The starting design was an antibody Fv with no well-defined position on its target, the EndoU nuclease domain-containing protein from Flavobacteriaceae bacteria. All the structures and binding outcomes described here came from computation, and none was measured.

Target sequence, possibly a single domain of the protein: MLPRNWSLERIKEEVAWVYENTVAKGVDPDFINSKGHKFYDGLTSEKSFRIRIEIKNENIINAHPKL

Starting design: VH: QVQLQESGPGLVKPSETLSLTCTVSGGSISSSNSNWGWIRQPPGKGLEWIGSIFYIEYTNYNPSLKSRVTISVDTSKNQFSLKMNSMTAADTAVYYCARGELPSESEEVFFGLNYFAYWGQGTLVTVSS VL: QSALTQPPSVSGAPGQRVAISCTGSSAKIRISNNVHWYQQLPRTAPKLLIYGNDERASGVPDRFSGSQSGTSASLVITGLQPEDEADYFCQSTDFLSFPAVFGTGTKVTVL

Binder residues carry the prefix H: for the heavy chain or L: for the light chain, and target residues have no prefix. Numbering is sequential along each chain and follows no antibody convention. Each trial was built on, and compared with, the working design, meaning the best one up to that point.

Trial 1, L:E55D/L:D94L, was predicted to be harmless. It shortened an acidic side chain in CDR-L2 and replaced another in CDR-L3 with a hydrophobic leucine. The binder still had no settled placement, so there were no reliable contacts to interpret. The starting design remained the working design.

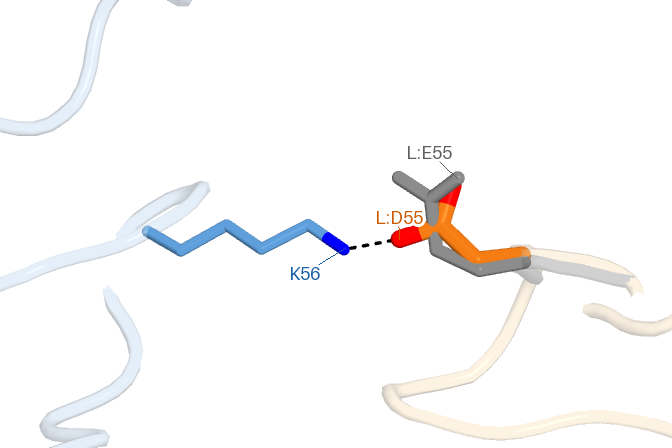
L:E55D near target K56, with the old binder laid onto the new pose; in close-ups the old side chain is gray, the new one orange and target residues blue. Only one of the repeated predictions is pictured each time, with dashes for its possible hydrogen bonds; the text goes by what most predictions agree on, which may be fewer bonds.

In trial 2, H:G112S/L:D54S was predicted to be harmful. A flexible glycine in CDR-H3 gained a side chain, and CDR-L2 lost a negative charge. With the placement uncertain both before and after, contacts could not explain the decline. Neither change was kept.

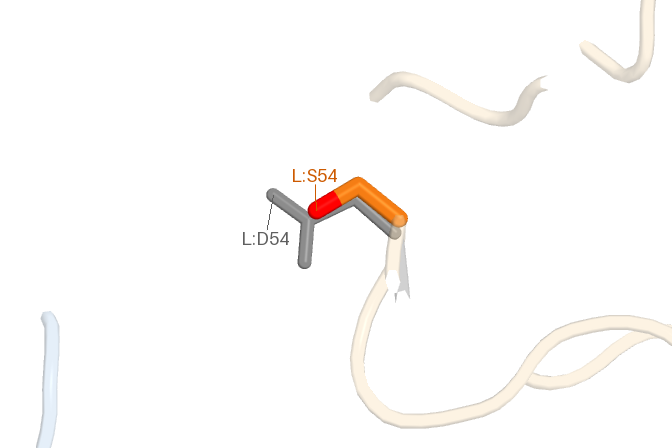
L:D54S, with the old binder laid onto the new pose and no target residue close enough to be drawn.

Trial 3 introduced H:L113D/L:P99D, in CDR-H3 and CDR-L3, and the prediction was that it was very helpful. The binder now took up a defined position. H:D113 lay against I61 in a target strand and formed a hydrogen bond with it, main chain to main chain, while L:D99 only grazed K12 in a helix.

Neither aspartate formed a salt bridge, and a backbone bond does not require a particular side chain. The changes may instead have let the loops adopt shapes that fitted the target, though their shares could not be separated. This became the working design.

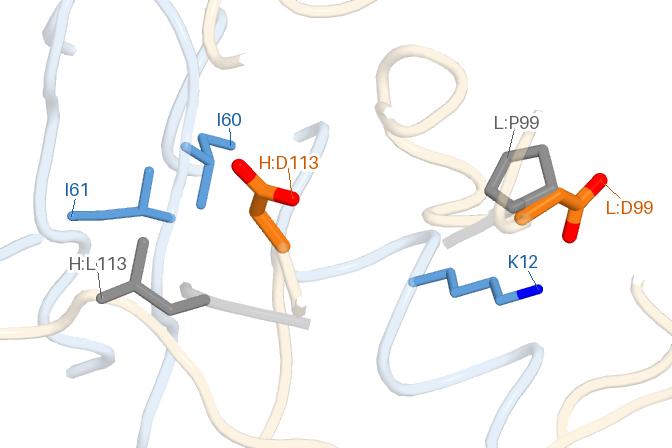
H:L113D/L:P99D with target K12, I60 and I61, the old binder laid onto the new pose.

Trial 4, H:P103V/H:E105D, both in CDR-H3, was predicted to be harmless. Valine rested against I61 as proline had. The shorter acid at H:105 kept the salt bridge to K35, but lost its contact with H37 and its backbone hydrogen bond to E54, and sat close to E54's like charge. Nearby contacts were exchanged, with H:S106, for example, bonding to E54 instead of H64. Gains and losses apparently balanced, and the working design stayed.

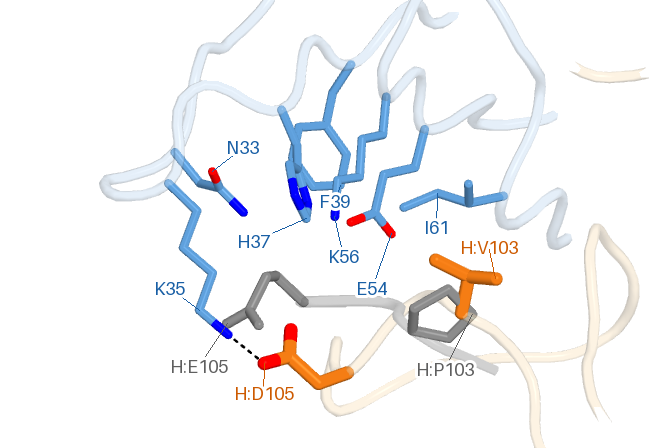
H:P103V/H:E105D with target N33, K35, H37, F39, E54, K56 and I61.

For trial 5, H:E105D/L:D94L, the predicted effect was helpful. This time H:D105 kept the backbone bond to E54 and stayed against K35, giving up the salt bridge and the H37 contact but gaining a hydrogen bond to N33. L:94 had no lasting contact as either residue. Elsewhere, H:S106 let go of H64, while L:R30 in CDR-L1 gained hydrogen bonds to N59 and the backbone of E58.

Each change had appeared earlier in a neutral pair, so the benefit seemed to depend on context, perhaps through a small shift in how the binder sat. Both entered the working design.

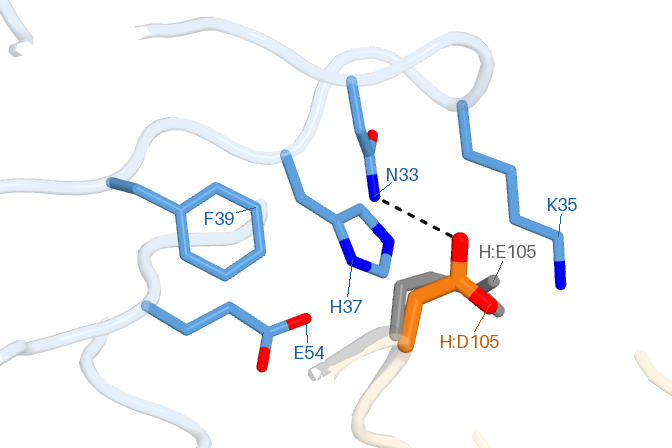
H:E105D with target N33, K35, H37, F39 and E54.

Trial 6, H:N60A/H:D105E, was predicted to be very harmful. In CDR-H2, H:N60 had lain against L8 and hydrogen-bonded to K12. Alanine, with no polar side chain, merely brushed L8. The restored glutamate at H:105 made no stable contact, H:Y58 left L8, and L:R30 lost its bonds. Since glutamate had engaged the target in an earlier design, its length alone was an unlikely explanation. The pair was discarded.

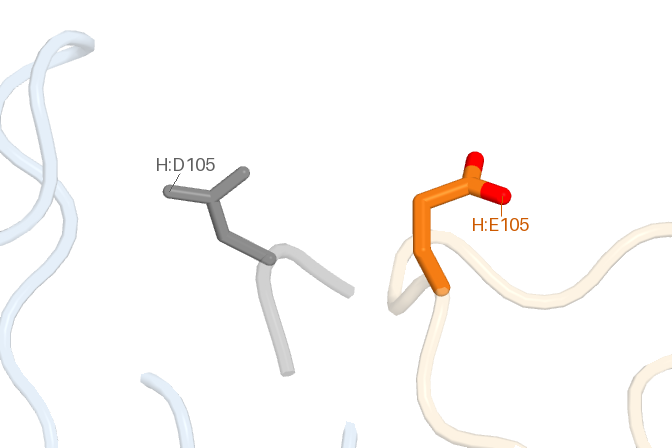
H:D105E, with the old binder laid onto the new pose and no target residue within drawing range.

L:S32N/L:S97P, trial 7, was also predicted to do great harm. Local contacts explained little: L:N32 made a backbone hydrogen bond with N59, which serine had rested against, and L:P97 kept the backbone bond to K12 while adding packing. The losses came in CDR-H3, where H:S104 released N62 and H:D105 released N33 and E54. A larger side chain or a stiffer loop may have shifted the whole binder. Both serines were retained.

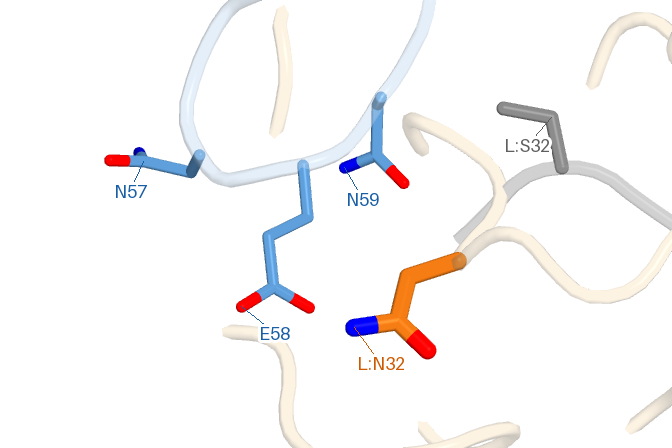
L:S32N with target N57, E58 and N59, the old binder laid onto the new pose.

Trial 8 combined H:L102F/H:G112P/L:R30Q and was predicted to be strongly harmful. The bulkier phenylalanine lost leucine's contact with N62, while proline, like glycine, only skimmed I61 and N62. Glutamine, shorter than arginine and uncharged, did not maintain the bonds to E58 and N59. H:Y58 and H:D105 lost contacts too. No single change could be blamed, and none was carried forward.

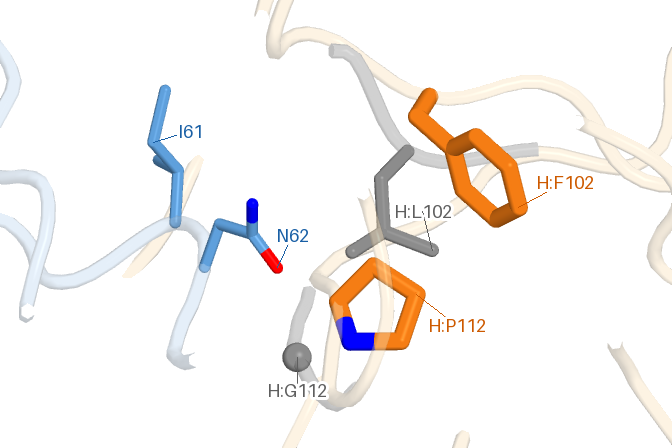
H:L102F/H:G112P with target I61 and N62.

The prediction for trial 9, L:R30L/L:F98V, was again very harmful. Leucine's side chain could not replace arginine's hydrogen bonds, and the small valine no longer reached I60, where the phenylalanine ring had rested. L:N33 and L:N34 also lost contacts with N59 and K56. H:F111 gained hydrophobic contact with I11 and V15, but this apparently did not make up for the loosened light chain. The working design was unchanged.

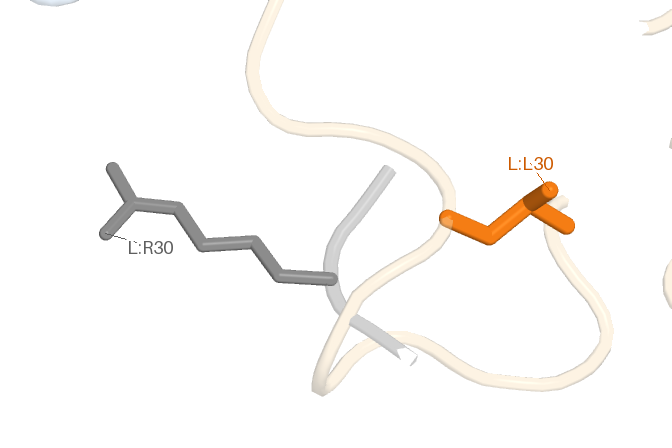
L:R30L, with the old binder laid onto the new pose and no target residue near enough to show.

In trial 10, H:N60E/L:R30K was predicted to be severely harmful. H:E60 stayed against L8 and turned the hydrogen bond with K12 into a salt bridge, which looked favorable in isolation. L:K30, however, kept arginine's charge without its contacts, and H:S104 and H:D105 lost hydrogen bonds. Glutamine, leucine and lysine had now all failed to engage at L:30, suggesting a need for arginine's long reach and broad guanidinium group, although each had come with other changes. The pair was dropped.

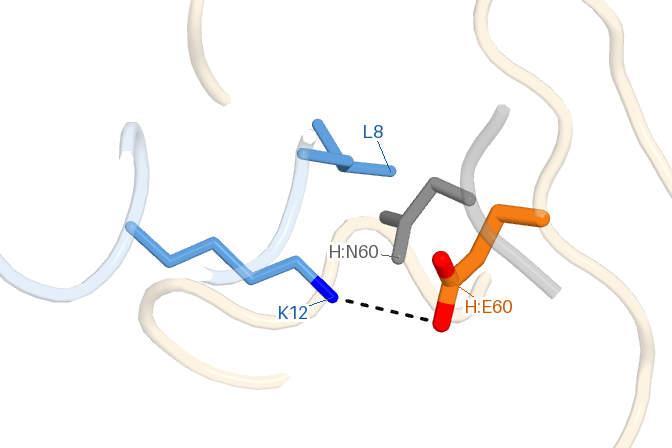
H:N60E with target L8 and K12.

Trial 11, L:N34Q/L:F98I, was predicted to be very harmful despite its modest chemistry. L:N34 had hydrogen-bonded to N57 and the backbone of K56. Glutamine, one carbon longer, lay against K56 and I61 but made neither bond, probably because its amide was out of position. Isoleucine at L:98 missed I60, as valine had, and only grazed K12. CDR-H3 also lost contacts with I61 and N62. Neither change was adopted.

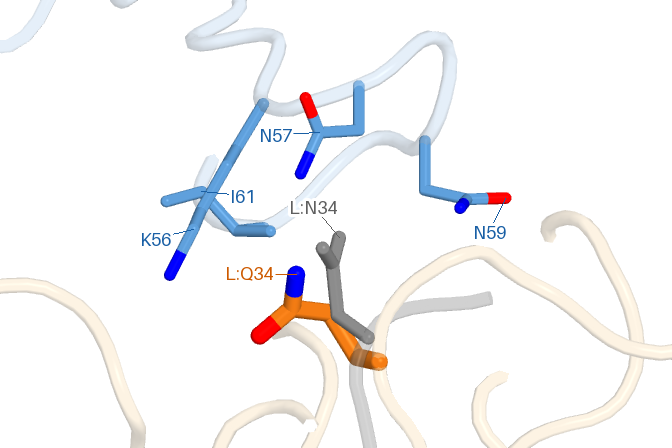
L:N34Q with target K56, N57, N59 and I61.

Trial 12 made the changes H:F54I/H:Y55N/L:T93V, which were predicted to be helpful. Two aromatic side chains in CDR-H2 became smaller, and a CDR-L3 threonine lost its hydroxyl. None of these positions held a lasting contact before or after, and H:D105 actually lost its bond to N33. The contacts therefore did not explain the gain, which may have come from loop shape. All three changes joined the working design.

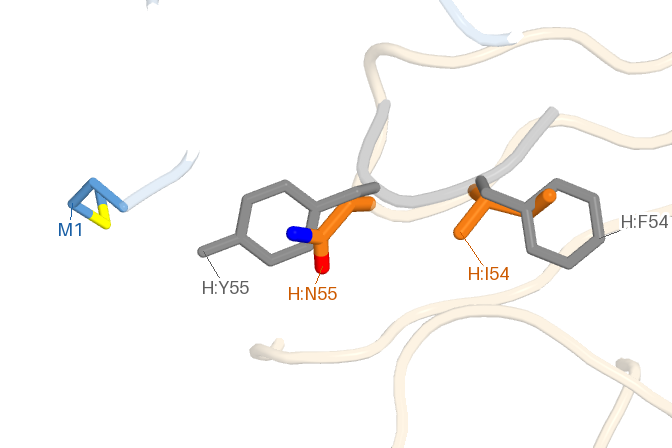
H:F54I/H:Y55N with target M1.

H:L102P/H:P103V, in trial 13, was predicted to be harmless. Proline at H:102 gave up the N62 contact, while valine again stood in for proline against I61. H:S104 and L:F95 gained packing, but H:F110 left A63, L:S97 lost its bond to K12, and H:D105 came near the like-charged E54. The exchange brought no net advantage and was not kept.

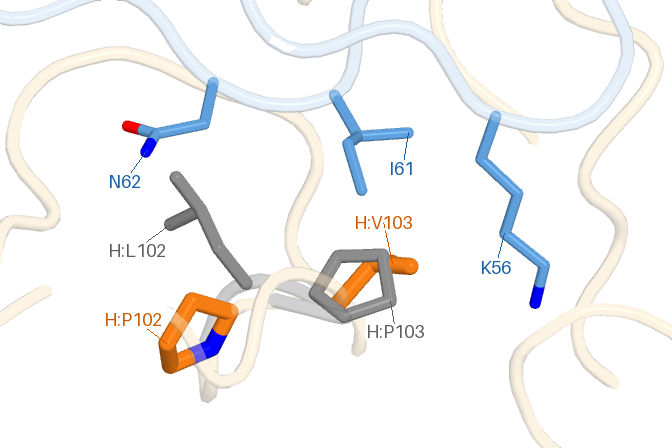
H:L102P/H:P103V with target K56, I61 and N62.

Trial 14, H:S104D/H:F111L/L:F95T, had a strongly harmful predicted effect. H:S104 had been hydrogen-bonded to E54, and aspartate put a negative charge beside that acid, probably causing repulsion. Threonine at L:95 lost the aromatic contact with Y19. H:L111 preserved phenylalanine's contacts with L8 and K12 and its backbone bond to A63, making it the least obvious suspect. H:D105 also lost the salt bridge to K35 that it had in the working design. All three were set aside.

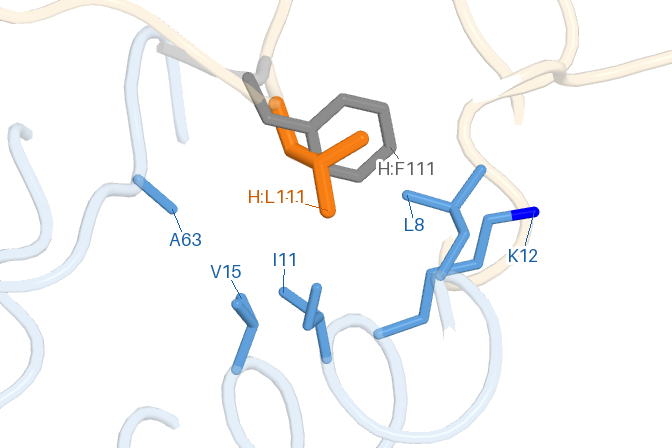
H:F111L with target L8, I11, K12, V15 and A63.

In trial 15, H:I29V/H:S32R was predicted to be harmless. Both positions lay in CDR-H1 and made no persistent target contact before or after. Even a large, charged arginine was tolerated, plausibly because this part of the loop lay outside the interface. The working design stood.

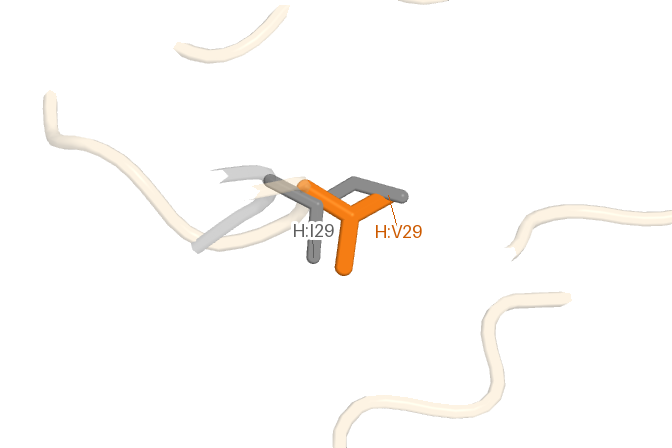
H:I29V, with no target residue close enough to be drawn.

Trial 16, H:G100E/H:L102P/H:P103V, was likewise predicted to be harmless. H:100 did not engage the target as glycine or glutamate, H:P102 again lost N62, and H:V103 held I61. H:I54 gained contact with L8 and H:K66 formed a salt bridge with E9, but L:N34 and L:G52 lost hydrogen bonds to K56. These shifts seemed to cancel, and the changes were not kept.

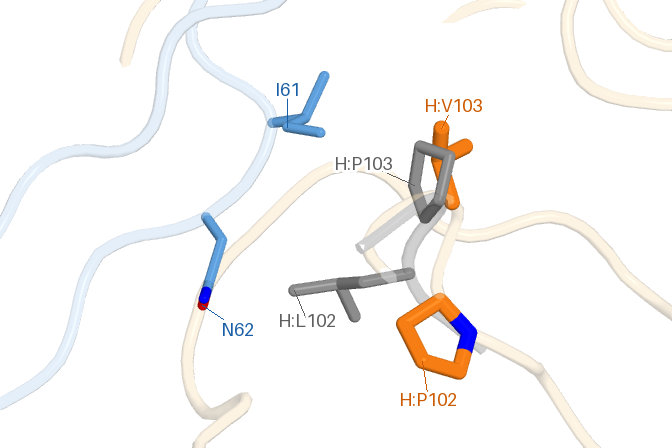
H:L102P/H:P103V with target I61 and N62.

The best design overall was the one from trial 12, carrying H:F54I/H:Y55N/H:E105D/H:L113D and L:T93V/L:D94L/L:P99D. It was predicted to be far better than the start, with a confidently modelled interface.

Final design: VH: QVQLQESGPGLVKPSETLSLTCTVSGGSISSSNSNWGWIRQPPGKGLEWIGSIINIEYTNYNPSLKSRVTISVDTSKNQFSLKMNSMTAADTAVYYCARGELPSDSEEVFFGDNYFAYWGQGTLVTVSS VL: QSALTQPPSVSGAPGQRVAISCTGSSAKIRISNNVHWYQQLPRTAPKLLIYGNDERASGVPDRFSGSQSGTSASLVITGLQPEDEADYFCQSVLFLSFDAVFGTGTKVTVL

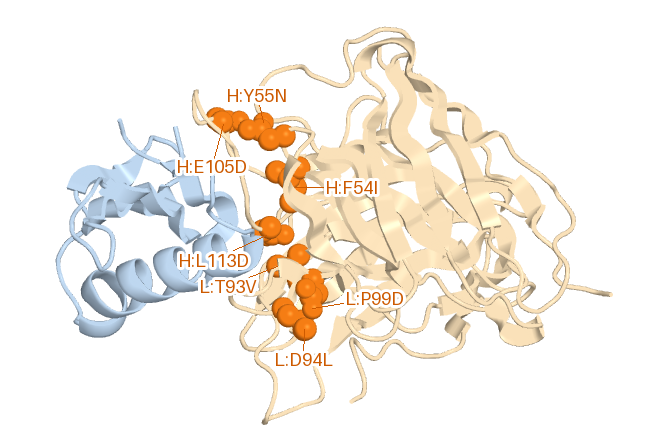
The final complex, with the target pale blue, the binder pale orange and side chains that differ from the start shown as orange spheres.

The predictions favored a binder that ran CDR-H3 along the target's I61 to H64 strand, with backbone hydrogen bonds from H:E108, H:F110, H:F111 and H:D113, and proline or valine at H:103 against I61. Around these, they favored hydrophobic and often aromatic side chains: H:Y58, H:F110 and H:F111 over the patch formed by L2, L8 and I11, L:L96 at A16, L:F95 at Y19 and L:F98 at I60.

At the polar edges, the preferred side chains had the right reach as well as the right chemistry. Target K56 to N59 was met by arginine at L:30, a small serine at L:32 and asparagines at L:33 and L:34. K12 was hydrogen-bonded by H:N60 and, through a backbone bond, L:S97. K35 paired with the acids H:D105 and L:E55, while E54 took neutral hydroxyls from H:S104 and H:S106.

The predictions argued against an acid at H:104 beside E54, smaller replacements for the CDR-L3 phenylalanines, and even conservative substitutions at L:30 or L:34. Because every trial combined changes, these preferences remained inferences, and a new contact counted as progress only when the design as a whole was predicted to improve.